# Tuning an antibody against a T9SS sorting domain

The target is a T9SS type A sorting domain-containing protein from Bacteroidota, possibly just one domain of it. The site spans strands carrying F67, R71, Y78 and H79, loops around G40 and K73, and the helical residue L5.

Target sequence: MANPLNQIKVFPNPATDVLNVDLGPSVSSEFTIQLISLQGSILGEWKIIGNRKQIFLPSSVTNGIYFVALRSKDHTFYHKVIITH

The binder is an antibody Fv with a heavy chain (HC) and a light chain (LC).

Starting design: VH: DVQLQESGPSLVKPSQTLSLTCSVTGDSISSGDWSWIRKFPGNRLEYMGYVFYDGGIFYNPSLKSRISITRDTSKNQYYLDLNSVTTEDTATYYCANQQLGYWGQGTLVTVSA VL: DIVLTQSPATLSVTPGNSVSLSCRASQSVRSFLHWYQQKSHESPRLLIKYADTRASGIPSRFRGRGRGTRFRLSINSVETEDFGMYFCQQDYQILHTFGGGTKLEIK

Modelled complex:
């Protein structure tokens, strides 16, 4: 895969209750999205159909810094997100 | 074409801070994710932490009170500080990219009085 | 933490014979399991990524399989350059962990 880091967007950041993930025009890869705490716990997992996904954050997610992992067969990308309610 | 090289002292006294530098050539550190890994005597490997392309940092929780990872994108370097070392921190320290296809040569750091 | 248990700890083999190395995860890592070779005084070398895909430049005698909690690395017709340490590694969790390794040595 060409380096998709330039095309991947996770927004808004900071977020309140919704995260949007946009992979750009990379249509040949399937991605799994994970929400990860600072301690490394996986708090939620979703699959992307197409190149965009809207994630409704679980109610257990409190204010703070989290990571979003975007995982394909060949790559994993991490993105820092800030959640403020 | 991507190369990583660790630099820093090979001997550190107990209670001091271990400080290492990873110099990266062939790619910008702001376009990838980078890690510190150590290998203890007896062949146990441990991830210490990561600095991500967007500047986010994840620390191994077992090290969180003692570890600091930083980067300098203008020098294309990232750094490891490990505070309050003991002889149990004696290891070969590696820098590597996140997908572990590129590793530095490793640097042995001995913690000894 | 996800614990990876490799067995056997040491495997003695005559060149030309085939071997299989085991890695068991304490919980499912799905297919996020990778294999590395490390020879004396060298950095680890990625062999197999995502359970079954050879990294670039890796000979076809190396084959990975598995999913979930049980994984194997096979080496058909072991060559003298294959002796050394083999590690499995998971990246299912952001805290990546390695197995304790299997030493492959000449019989």

Numbering runs sequentially along each chain, and residues without an HC or LC label belong to the target. Nothing here is measured: both structures and outcomes are computed predictions. Each variant is built from and compared with the reference, the best design so far.

## 1. HC F58->L / LC D91->F / LC Y92->L

Does this trio weaken binding?

Result: Yes, predicted binding falls sharply. In the reference, HC F58 rests against Q39, G40 and F67, LC D91 forms a salt bridge with R71, and LC Y92 touches I42 and hydrogen-bonds to E45. The variant cannot be placed reliably. Its side chains can make neither of those polar bonds, but no single mutation can be blamed.

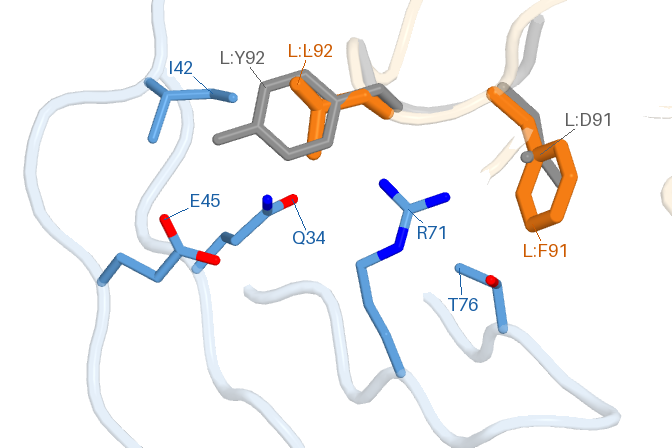
LC Y92->L and LC D91->F, overlaid on the reference pose near Q34, I42, E45 and R71, with old side chains gray, new ones orange and target residues blue. Each close-up shows one of several predicted models, with close polar atoms joined by dashes; the text goes by what most predictions agree on, which may be fewer bonds.

## 2. HC F52->Y

So if I introduce HC F52->Y, does binding go down?

Result: Yes, it is predicted to drop steeply. HC F52, in CDR-H2, lies against F67 and Y78, whereas tyrosine yields no dependable binding arrangement. Perhaps this aromatic patch has no room or partner for the added hydroxyl.

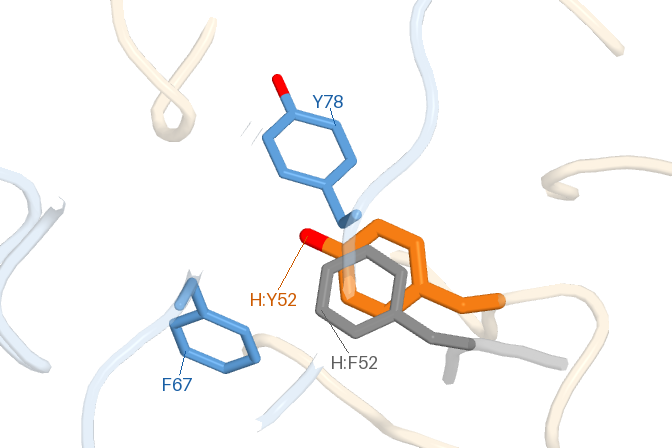
HC F52->Y beside target F67 and Y78.

## 3. HC I57->L / HC Q99->T / LC Y92->F

Which way does binding move for this variant?

Result: Downward, as modelled. HC 57 only grazes F67 either way, while HC 99 loses its light touch on H75 and T76. LC F92 keeps the I42 contact and the backbone bond to R71, but has no hydroxyl to offer E45. That loss plausibly contributes, though it is not tested alone.

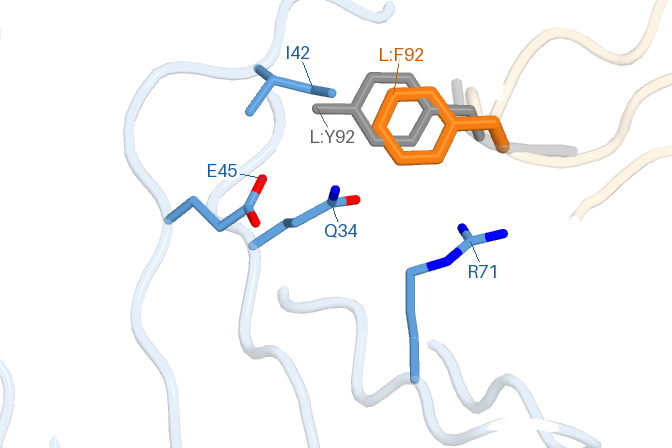
LC Y92->F with target Q34, I42, E45 and R71.

## 4. HC G56->F / HC F58->Q / LC Y92->L

What is the net effect of altering the reference this way?

Result: A large loss in predicted binding. No trustworthy complex emerges. A bulky ring replaces HC G56, which skims K80, while the HC F58 ring by F67 and the LC Y92 ring by I42 disappear. Crowding, lost packing or both could be responsible.

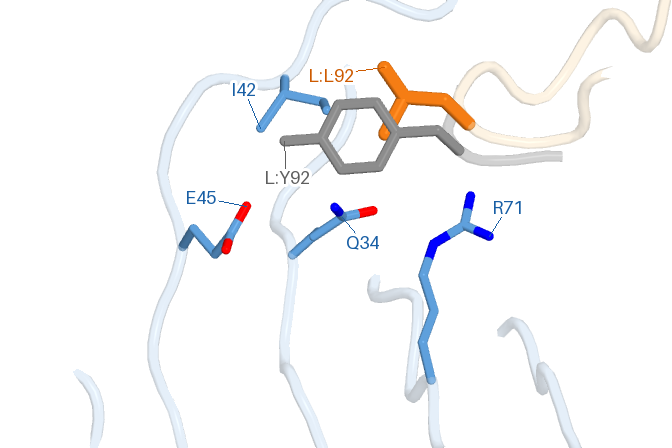
LC Y92->L near target Q34, I42, E45 and R71.

## 5. HC F52->W

Would HC F52->W strengthen the grip on the target?

Result: No, the predicted grip weakens. Tryptophan still meets F67 and Y78, and HC Y50 now reaches Y78 too. The contacts do not explain the decline, though the larger ring may fit less comfortably.

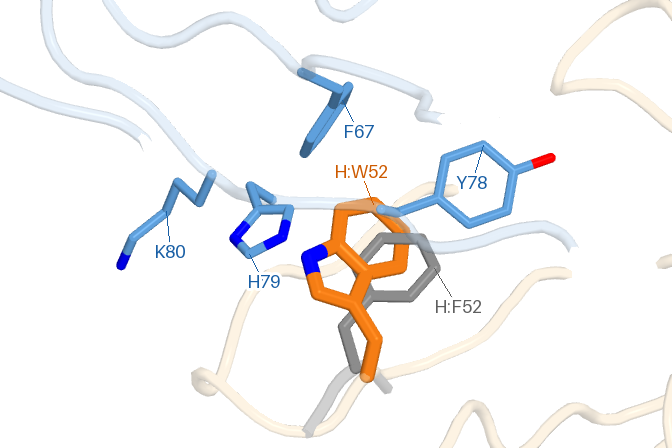
HC F52->W with target F67, Y78, H79 and K80.

## 6. HC D54->S

Does HC D54->S weaken binding?

Result: No, predicted binding looks unaffected. In CDR-H2, HC D54 hydrogen-bonds to the backbone of K80, and serine bonds to the backbone of Y78 instead. One bond seems to substitute for the other, so the charge appears dispensable. The reference stays.

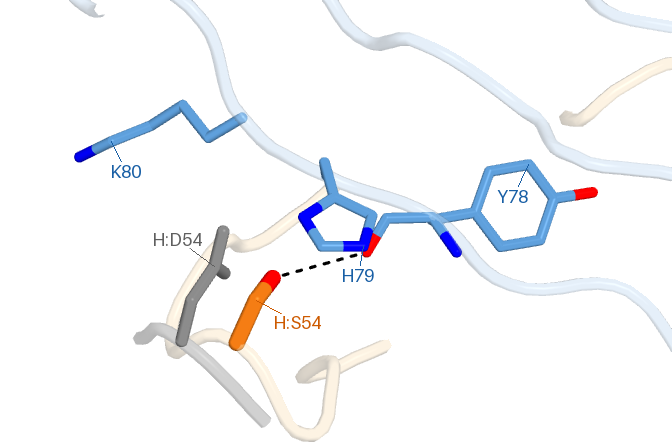
HC D54->S alongside target Y78, H79 and K80.

## 7. LC R30->D

If I reverse the charge with LC R30->D, does binding go down?

Result: Yes, the prediction drops. LC R30, in CDR-L1, forms a salt bridge with E45, despite sitting near the positive K47. Aspartate makes no lasting contact, probably because it is short and shares the charge of E45.

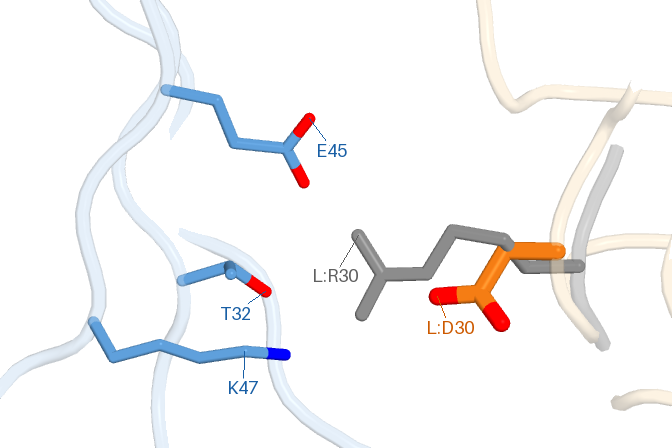
LC R30->D near target T32, E45 and K47.

## 8. HC S31->L / HC G56->Y / LC F32->I

In which direction does this combination shift binding?

Result: Steeply downward, by the prediction. HC S31 brushes N3 and L5, HC G56 skims K80, and LC F32 leans on R71. Enlarging the first two and removing the third's ring leaves the complex unresolved, so their separate effects are unknown.

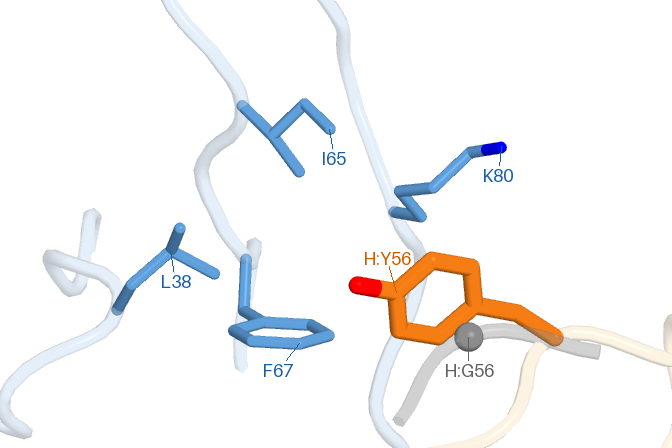
HC G56->Y with target L38, I65, F67 and K80.

## 9. LC R30->K

What is the net effect of LC R30->K?

Result: Essentially none on predicted binding. Lysine preserves the salt bridge with E45 and is no longer close to K47. Either long, positive side chain seems to serve, and the reference keeps arginine.

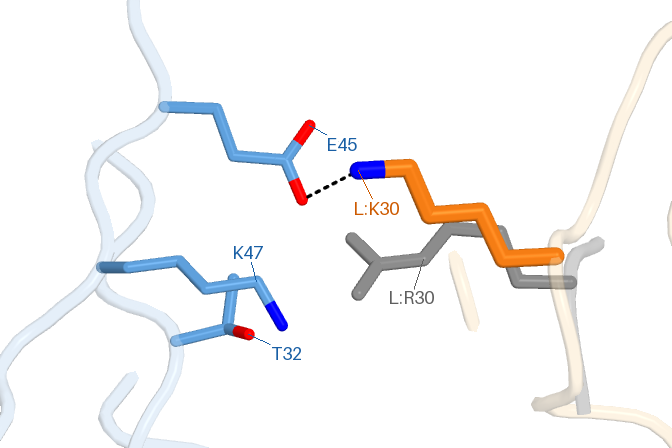
LC R30->K beside target T32, E45 and K47.

## 10. HC D33->Y

Would HC D33->Y tighten the binder's hold?

Result: Yes, modelled binding strengthens. HC D33, in CDR-H1, hardly reaches Y78, but tyrosine settles against it. HC Q99 also gains a hydrogen bond to the T76 backbone. A ring likely suits this aromatic neighbour better than a small charged group does. This variant becomes the reference.

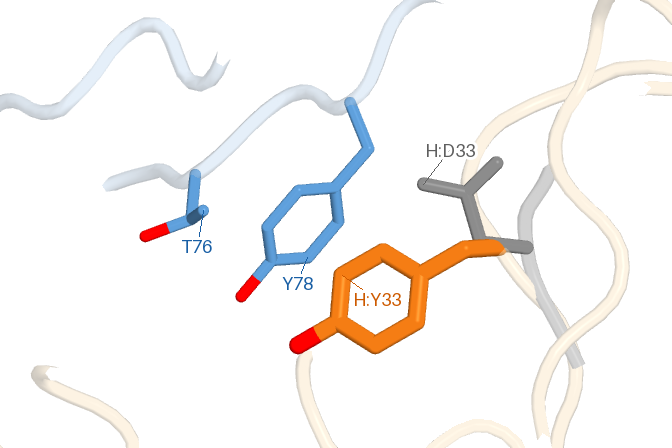
HC D33->Y next to target T76 and Y78.

## 11. HC Y53->H

Does HC Y53->H weaken binding?

Result: No, it is predicted to strengthen it. HC Y53 touches L5 and H79 and hydrogen-bonds to H79. Histidine gives up the L5 contact here, keeps its hold on H79 and adds a bond to the Y78 backbone. The smaller ring, whose nitrogens can form hydrogen bonds, may suit the strand better. The mutation is carried forward.

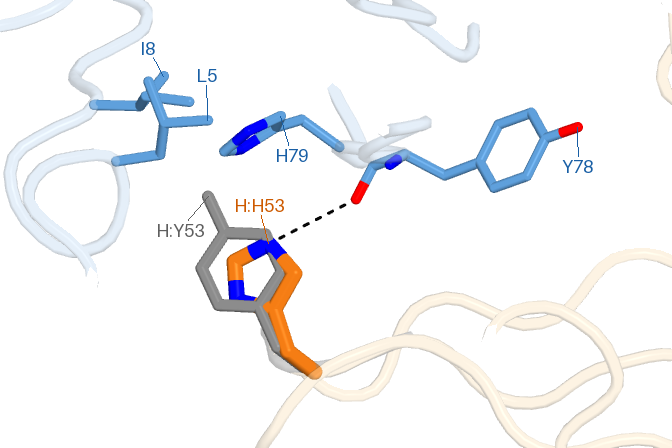
HC Y53->H among target L5, I8, Y78 and H79.

## 12. HC F58->N

So if I introduce HC F58->N, does binding go down?

Result: Yes, computed binding drops heavily. HC F58 covers Q39, G40 and F67, and with asparagine the binder finds no convincing placement. This patch probably needs a broad, nonpolar ring, which fits the earlier combinations containing leucine or glutamine here.

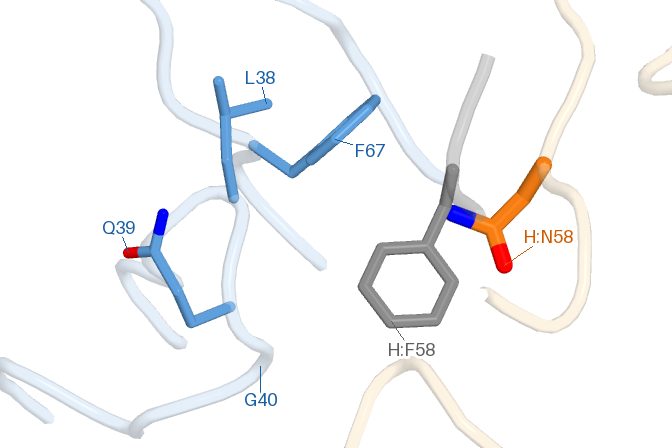
HC F58->N with target L38, Q39, G40 and F67.

## 13. HC I57->Y / HC Q99->N / LC I94->R

Which way does binding go with these mutations?

Result: Far downward, as predicted. HC I57 only grazes F67, but HC Q99 engages H75 and T76, and LC I94 in CDR-L3 nestles among I36, G40, F67 and Y78. The variant's placement is uncertain. A charge in that hydrophobic cluster is a likely culprit, though the other mutations may contribute.

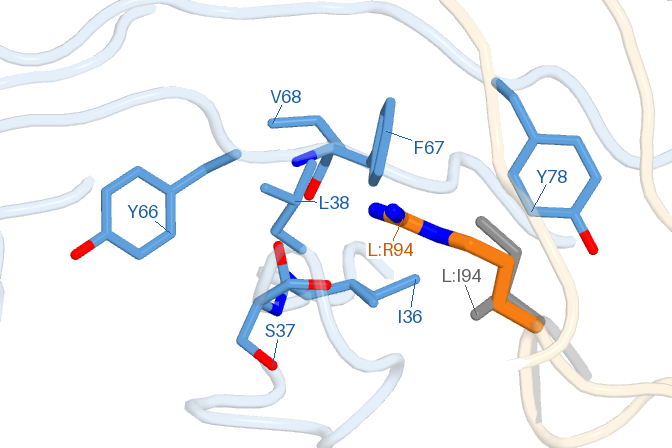
LC I94->R, overlaid on the reference pose near target I36, L38, F67 and Y78.

## 14. LC R30->K

What is the net effect of LC R30->K on the current reference?

Result: No real change in predicted binding. Arginine and lysine both pair with E45, again suggesting that positive charge is what counts. Arginine remains.

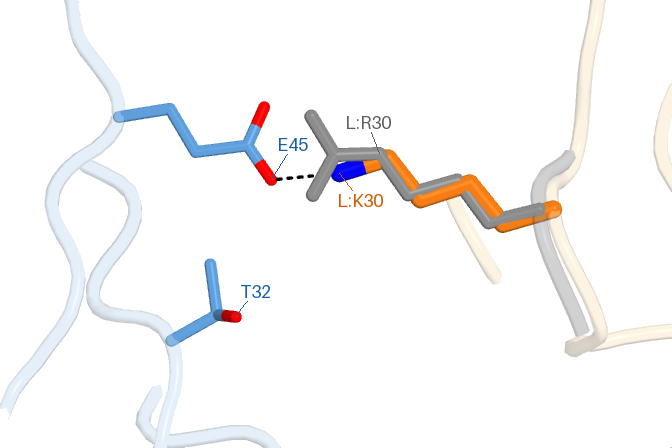
LC R30->K near target T32 and E45.

## 15. LC F32->Y / LC L33->F / LC Y50->F

Would these mutations strengthen the grip?

Result: Yes, the predicted grip improves. LC 32 still leans on R71, and LC 33 has no stable target contact before or after. In CDR-L2, LC F50 keeps K73 but lets go of D74. Meanwhile LC K49 gains a salt bridge with D74, and LC T53 a hydrogen bond to K73. These new bonds may explain the gain, but no mutation can be credited alone. All three enter the reference.

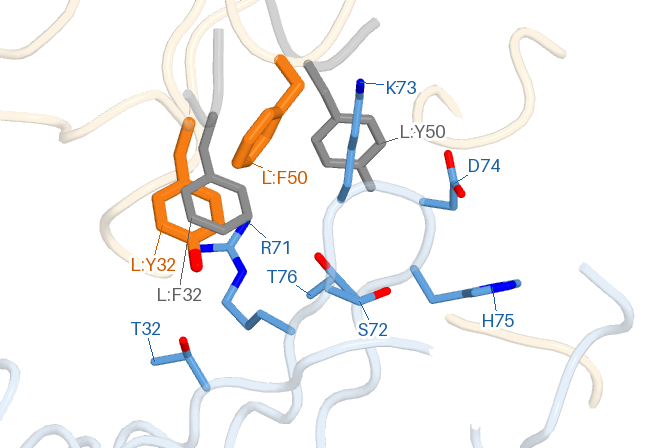
LC Y50->F and LC F32->Y with target R71, K73, D74 and H75.

## 16. HC F52->M

Does HC F52->M weaken binding?

Result: Yes, severely, according to the prediction. Methionine still touches F67 and Y78, and HC Y50 gains contact with Y78. However, HC H53 loses its hold on H79, and HC Q99 slips off H75. Taken with tyrosine and tryptophan, this suggests that phenylalanine's exact shape helps seat the heavy chain.

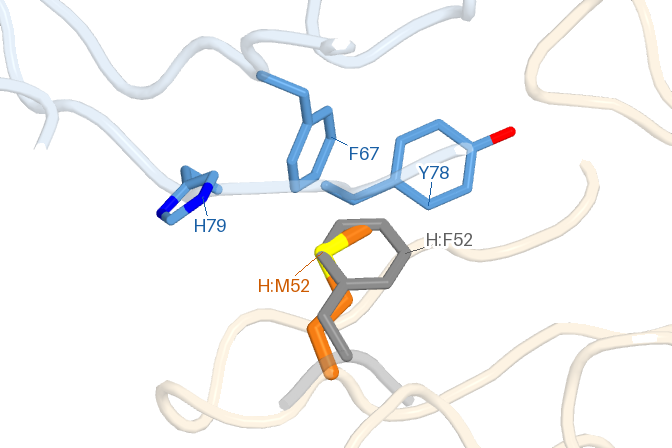
HC F52->M beside target F67, Y78 and H79.

## The final design

The best design is variant 15, carrying HC D33->Y / HC Y53->H / LC F32->Y / LC L33->F / LC Y50->F. It is predicted to bind far better than the start, with a confidently modelled interface.

Final design: VH: DVQLQESGPSLVKPSQTLSLTCSVTGDSISSGYWSWIRKFPGNRLEYMGYVFHDGGIFYNPSLKSRISITRDTSKNQYYLDLNSVTTEDTATYYCANQQLGYWGQGTLVTVSA VL: DIVLTQSPATLSVTPGNSVSLSCRASQSVRSYFHWYQQKSHESPRLLIKFADTRASGIPSRFRGRGRGTRFRLSINSVETEDFGMYFCQQDYQILHTFGGGTKLEIK

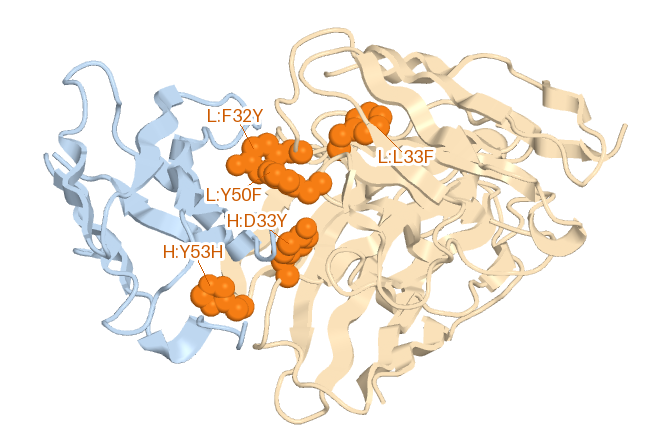
The final complex, with the target pale blue, the binder pale orange and side chains that differ from the start as orange spheres.

## What this target wants

The predictions favor a nonpolar, largely aromatic core around F67 and Y78: phenylalanine at HC 52 and HC 58, tyrosine at HC 33, and the retained LC I94. Beside it, they favor histidine at HC 53, bonding to H79 and the Y78 backbone, and a small hydrogen-bonding residue at HC 54.

On the light chain, they favor arginine or lysine at LC 30 facing E45. The best design also pairs LC Y92 with E45, LC D91 and LC Y32 with R71, and LC K49, LC F50 and LC T53 with the K73–D74 loop, though none of these is tested alone.

The predictions argue against tyrosine, tryptophan or methionine at HC 52, a small polar residue at HC 58, and a negative charge at LC 30. Bulk at HC 56, a charge at LC 94 and replacing LC Y92 also look risky, on evidence from combined mutations only.